Q: What chemical problem does a binder face on this bacterial bAvd-like domain-containing protein?

A: The site is a helical surface where charged and polar side chains mingle with leucines, isoleucines and exposed glycines. A binder has to cover the nonpolar patches without stranding the polar groups beside them. All structures and outcomes here are predictions from modelled complexes, not measurements.

Q: The target sequence is: MKKQELPIIQKTYDLIKWYVPILNRLPRHHRFQLGDRMVSELYGLLESLIAVRYQQQKVPQLKALNVRLDLLRYQTRLLLDFELVSIDRYRYASEQINGVGIDLGGWLKQQLTLGS

The starting binder, a 73-residue minibinder, is: DFFELLRSIRRSDYRFQLRLFERAMRRERDSGSDGPGAESILRSYRRALREYFESQQEVLDLEEEEYRRERRA

Structure prediction before any mutation:
């Protein structure tokens, strides 16, 4: 049976493809303080999601990833507040992040119900 | 109670995000014209944000059930 890429991994990969170029083009002073942090978070998110597949105990990592998504949402909010992205880009980023969050919640829910 | 605190934090975050987005939309409207497309965008975002919030509340309820079950064992 062929394994399909998990939707959450595909969503995160696609978010990175869209978001990282925008972050790399921020004005220099914002790039070093906020942009680089956000790029690190985005790559770390993908790496952690891939790694969760190989963990025996998935729940602790999935919970931690929810917190990291909250961080990414606040960082995205800062981009808007600093007028570094348009409202349309903010909307799109928020929708993609929340979509990843829904899938993450579903995965965590699946793991929590298996413990009954 | 720890789980009630988490629920409160997540609800506060949801409300904050909604207010922030609505402020940004007012700023965009004041600086230019927003047509039917802008209203549709706002509706879509509000729906997505609510779906996310409700998903997180459900997950938290399941985490609480797991915690209470384990404490009885």
């Amino acid at each position: 049976m062929k394994k399909q890429e998990l939707p959450i991994i595909q969503k995160t990969y696609d978010l990175i493809k869209w978001y990282v170029p925008i972050l790399n083009r921020l004005p220099r002073h914002h790039r070093f303080q906020l942009g680089d942090r956000m790029v690190s978070e985005l790559y770390g998110l993908l790496e952690s999601l891939i790694a969760v597949r190989y963990q025996q105990q998935k729940v602790p990592q999935l919970k931690a990833l929810n917190v990291r998504l909250d961080l990414l949402r606040y960082q995205t909010r800062l981009l808007l507040d600093f007028e570094l992205v348009s409202i349309d880009r903010y909307r799109y980023a928020s929708e993609q992040i929340n979509g990843v969050g829904i899938d993450l919640g579903g995965w965590l829910k699946q793991q929590l119900t298996l413990g009954s | 109670d720890f789980f009630e605190l988490l629920r409160s934090i997540r609800r506060s975050d949801y409300r904050f995000q909604l207010r922030l987005f609505e402020r940004a939309m007012r700023r965009e409207r004041d600086s230019g014209s927003d047509g039917p497309g802008a209203e549709s965008i706002l509706r879509s975002y509000r729906r997505a944000l609510r779906e996310y919030f409700e998903s997180q509340q459900e997950v938290l309820d399941l985490e609480e059930e797991e915690y209470r079950r384990e404490r009885r064992a």

Every edit is to the binder. What does L20E do in the first trial?

A: Leu20 is in the first helix and has no assignable contacts, because the starting design has no reliable placement on the target. The variant ranks lower. It is also unplaced, so contacts cannot say why.

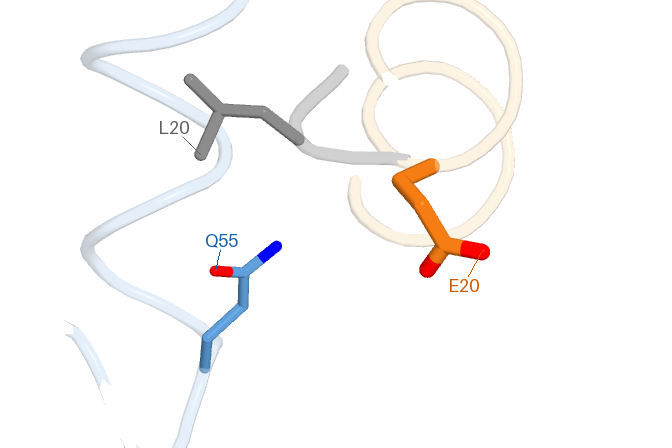
L20E near target Gln55, with the old binder overlaid on the new pose; old side chains are gray, new ones orange and target residues blue. Here and below, any dashes link polar atoms that lie close in one sampled model; only those that persist from model to model count as bonds in the text.

Q: And R69F?

A: Arg69, late in the second helix, has no known partner. Predicted affinity falls, and trading its charge for an aromatic ring leaves the pose unresolved.

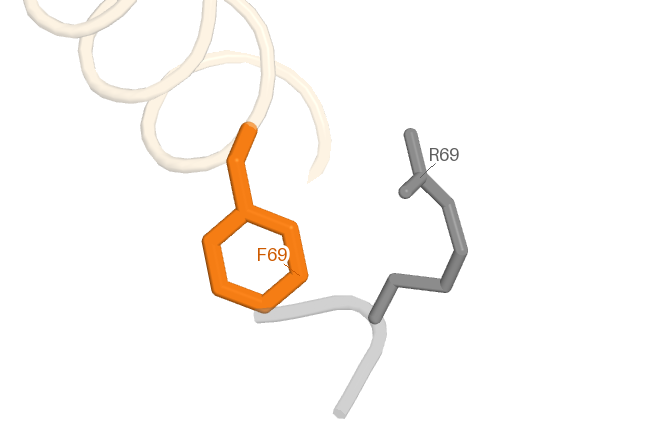
R69F, with the old binder overlaid on the new pose and no target residue close enough to draw.

Q: What about Y52E?

A: Tyr52 lies midway along the second helix, its contacts undefined. With glutamate there, the modelled interaction gets weaker and the binder's position stays uncertain.

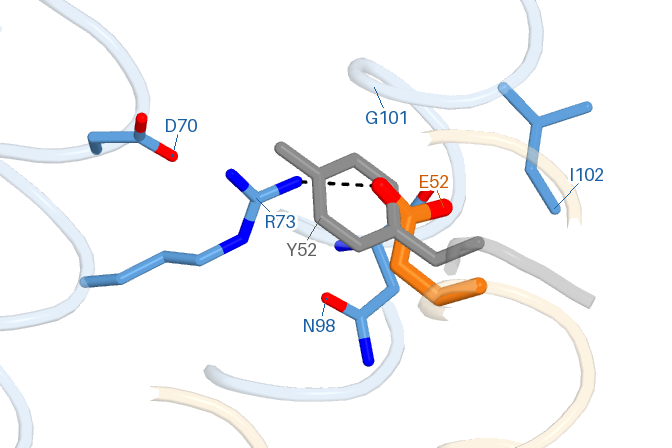
Y52E with target Asp70, Arg73, Asn98, Gly101 and Ile102.

Q: How does R27Y/Q56E fare?

A: Neither Arg27 in the first helix nor Gln56 in the second has an established partner. The pair ranks lower, still without a dependable pose, and this trial cannot separate the two edits.

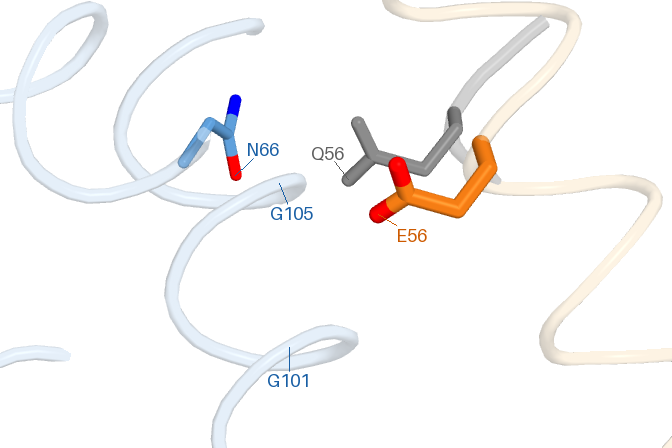
Q56E, from R27Y/Q56E, with target Asn66, Gly101 and Gly105.

Q: And Q56E alone?

A: This turns the same unplaced amide into a carboxylate, and predicted affinity falls. No pose emerges to explain it, but the loss does not require R27Y.

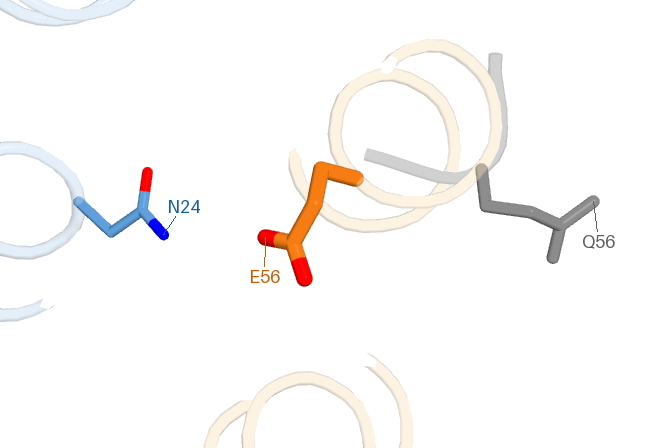
Q56E near target Asn24, with the old binder overlaid on the new pose.

Q: What happens with E58I?

A: Glu58, in the second helix, has no identifiable contact. The isoleucine variant ranks lower and remains too uncertainly placed to interpret.

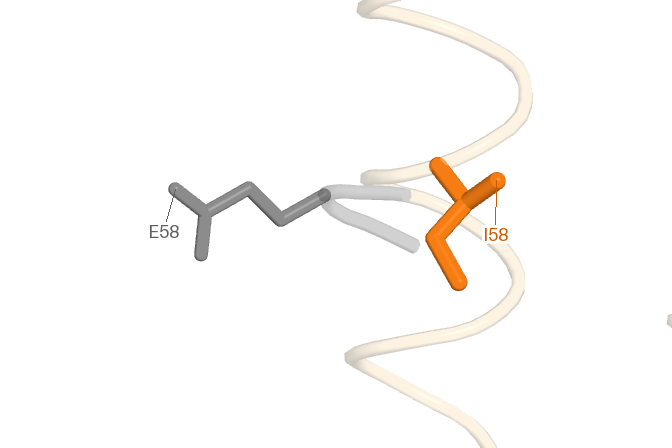
E58I, with the old binder overlaid on the new pose and no target residue close enough to draw.

Q: What about Q56M?

A: Gln56, still without known partners, gives way to a nonpolar chain of similar length. The modelled interaction weakens, again with no settled pose. Both replacements remove the amide, which hints that it matters.

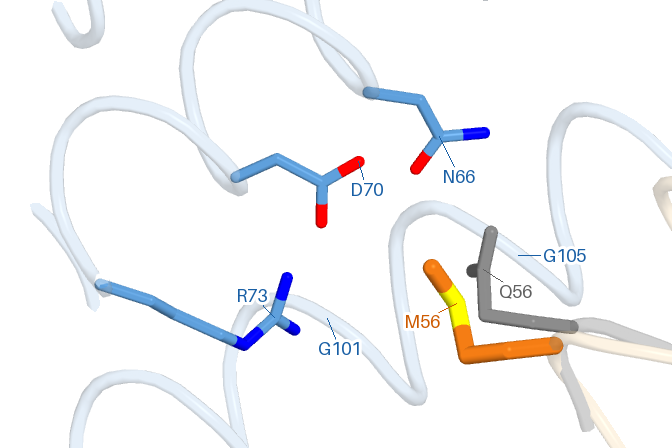
Q56M with target Asn66, Asp70, Arg73, Gly101 and Gly105.

Q: And E28L?

A: Glu28, near the end of the first helix, has no assignable contact. Predicted affinity rises sharply, and this becomes the best design so far. Leu28 makes no lasting contact with the target, so direct contacts do not explain the gain. Leucine may steady the binder's own fold.

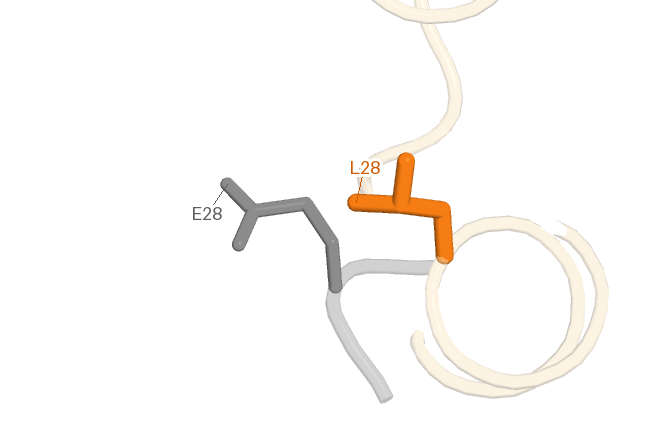
E28L, with the old binder overlaid on the new pose and no target residue close enough to draw.

Q: With Leu28 carried forward, what does A48N do?

A: Ala48, in the second helix, has no consistent contact with the target. The variant ranks far higher and is now the best design so far. Asn48 rests against target Glu95 and Asn98, hydrogen bonding to the backbone of the former and to the latter. Its amide probably reaches polar partners that a methyl group cannot use. Elsewhere, binder Asp13 gains a salt bridge to target Arg73, while binder Leu20 leaves target Leu80.

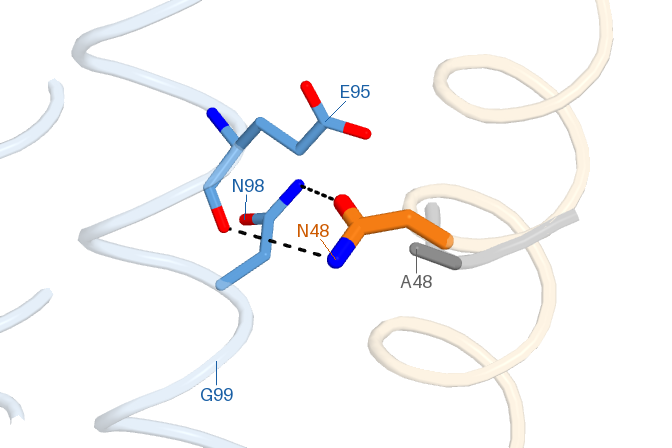
A48N with target Glu95, Asn98 and Gly99.

Q: Keeping Leu28 and Asn48, what about Y45K?

A: Tyr45, in the second helix, lies against target Arg91 and Glu95. Predicted affinity falls. Lys45 stays on Glu95 and forms a salt bridge with it, but loses Arg91. Binder Phe21 picks up that arginine as binder Ile41 lets go, and the binder also loses Asp13's salt bridge and Asn48's packing against Glu95. A broad ring seems to suit this pair of opposite charges better than a cation that complements only one.

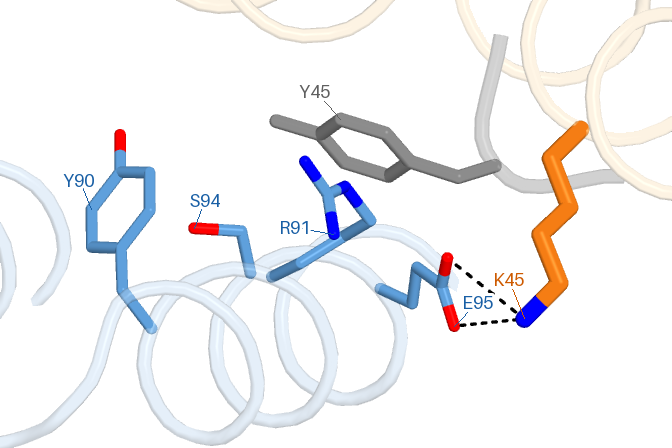
Y45K with target Tyr90, Arg91, Ser94 and Glu95.

Q: How does N48H/L62Q fare?

A: Asn48 hydrogen bonds with target Glu95 and Asn98, while Leu62, farther along the helix, leans on target Lys109. The modelled interaction gets much weaker, and the binder no longer has a reliable pose. Histidine may fit the asparagine's partners poorly, or glutamine may cover the lysine's hydrocarbon stem less well. Neither edit can be singled out.

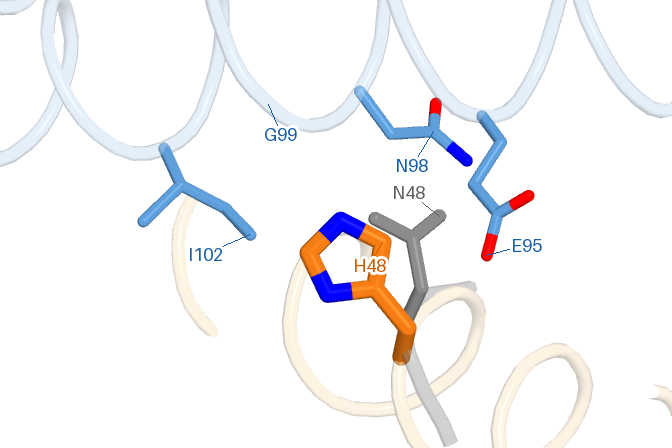
N48H with target Glu95, Asn98, Gly99 and Ile102, the variant overlaid on the earlier pose.

Q: What does Q56E do in the best design so far?

A: Here Gln56 hydrogen bonds to target Asn66 and the backbone of target Gly101. Predicted affinity drops steeply. Glu56 only grazes those residues. Binder Arg10, Gln17 and Asn48 lose packing against target Asp70, Tyr90 and Asn98 respectively, although binder Leu20 regains target Leu80. The likely need is a hydrogen bond donor, which glutamine supplies and neither charged glutamate nor methionine does.

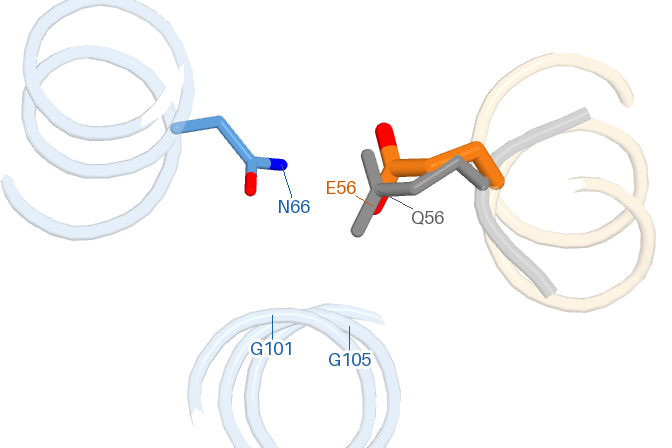
Q56E with target Asn66, Gly101 and Gly105.

Q: And V59H?

A: Val59, in the second helix, nestles against target Gly105 and Leu108. The variant ranks far lower, and its placement becomes uncertain. Glycine lets a neighbouring helix come close, so a larger, more polar ring plausibly crowds a spot that suits valine.

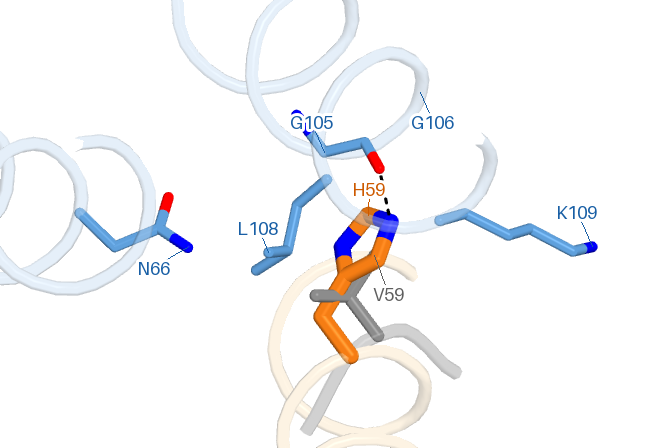
V59H with target Asn66, Gly105, Gly106, Leu108 and Lys109.

Q: What about Y52E on this background?

A: Tyr52 now spans target Arg73, Asn98, Gly101 and Ile102. The modelled interaction weakens greatly, and no dependable pose remains. Glutamate could in principle pair with the arginine, but it probably cannot replace the ring's broad coverage. This agrees in direction with the earlier Y52E trial.

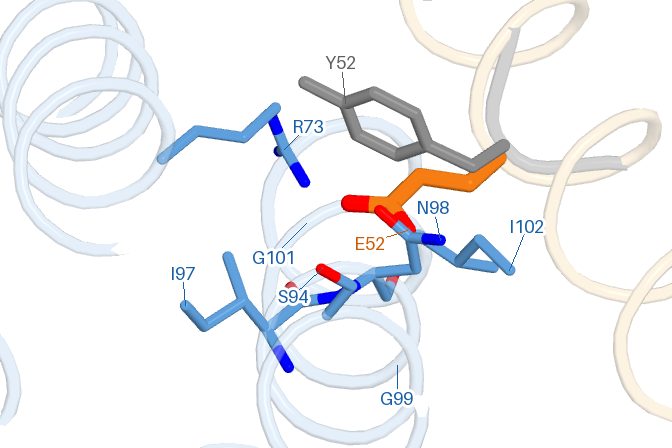
Y52E with target Arg73, Ser94, Asn98, Gly101 and Ile102, the variant overlaid on the earlier pose.

Q: What happens with A24L/S55T?

A: Ala24, in the first helix, has no persistent target contact, and Ser55, in the second, just brushes target Ile102. Predicted affinity rises, making this the best design so far. Leu24 reaches target Ile87 and Arg91, and Thr55 sits against target Gly105. Binder Leu20 also settles on Ile87 and Arg91, while binder Gln17 trades its packing on target Tyr90 for a hydrogen bond to target Asn98. Binder Ile41 leaves Arg91, and binder Asn48 stops packing against Asn98. The added hydrocarbon may fill gaps on both helices, but the credit cannot be divided between the edits.

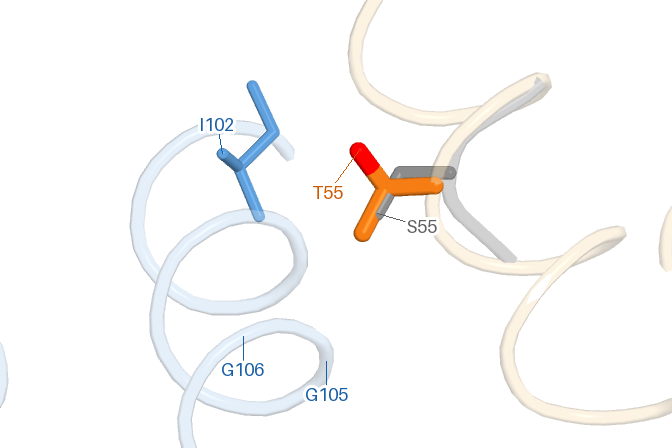
S55T, from A24L/S55T, with target Ile102, Gly105 and Gly106.

Q: With Leu24 and Thr55 added, what does M25F do?

A: Met25, in the first helix, does not steadily touch the target. The design ranks far lower. Phe25 makes no stable contact either, yet the interface shifts. Binder Phe16 loses target Leu80 and Tyr90, and binder Arg10 loses its packing on target Asp70. Binder Gln17 and Tyr45 gain hydrogen bonds to target Tyr90 and Ser94 respectively, and binder Ile41 returns to target Arg91. The rigid ring may disturb how the binder's helices fit together.

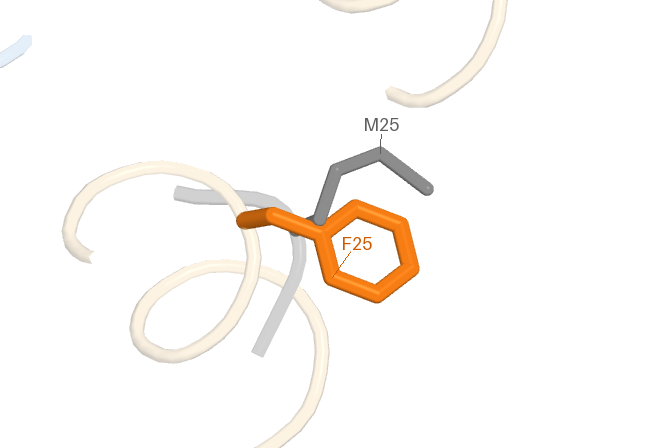
M25F, with no target residue close enough to draw.

Q: Which design is best overall?

A: The one carrying A24L/E28L/A48N/S55T, which ranks far higher than the start and has a confidently predicted interface. Its sequence is: DFFELLRSIRRSDYRFQLRLFERLMRRLRDSGSDGPGAESILRSYRRNLREYFETQQEVLDLEEEEYRRERRA

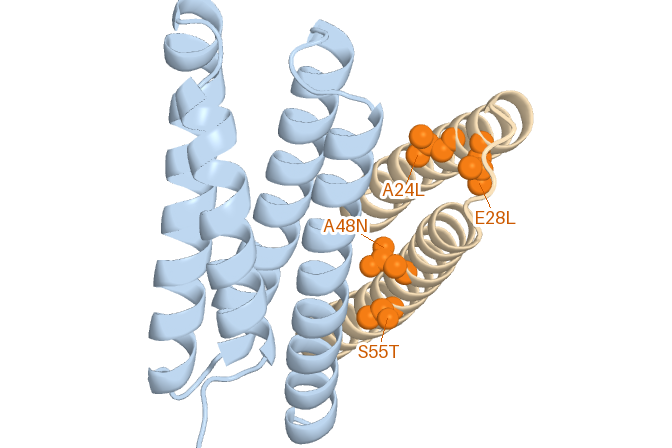
The final complex, with the target pale blue, the binder pale orange and side chains that differ from the start as orange spheres.

Q: What does this target want from a binder?

A: The predictions favor two helices with nonpolar packing flanked by matched polar groups. On the binder's first helix, Phe16, Leu20 and Leu24 cover the target patch around Leu80, Ile87, Tyr90 and Arg91, and Gln17 hydrogen bonds to target Asn98. On the second, they favor aromatic rings at 45 and 52, amides at 48 and 56, and compact side chains at 55 and 59 against target Gly105. Binder Leu62 adds cover for target Lys109 and Leu112.

Salt bridges join binder Arg10, Arg27, Glu58 and Glu66 to target Asp70, Asp88, Lys109 and Lys63 respectively, though no trial isolates their value. Away from the interface, the predictions favor binder Leu28 and Met25. They argue against replacing binder Tyr45 or Tyr52 with the charged residues tried, removing the amide of binder Gln56, or putting a bulky ring at binder position 25 or 59.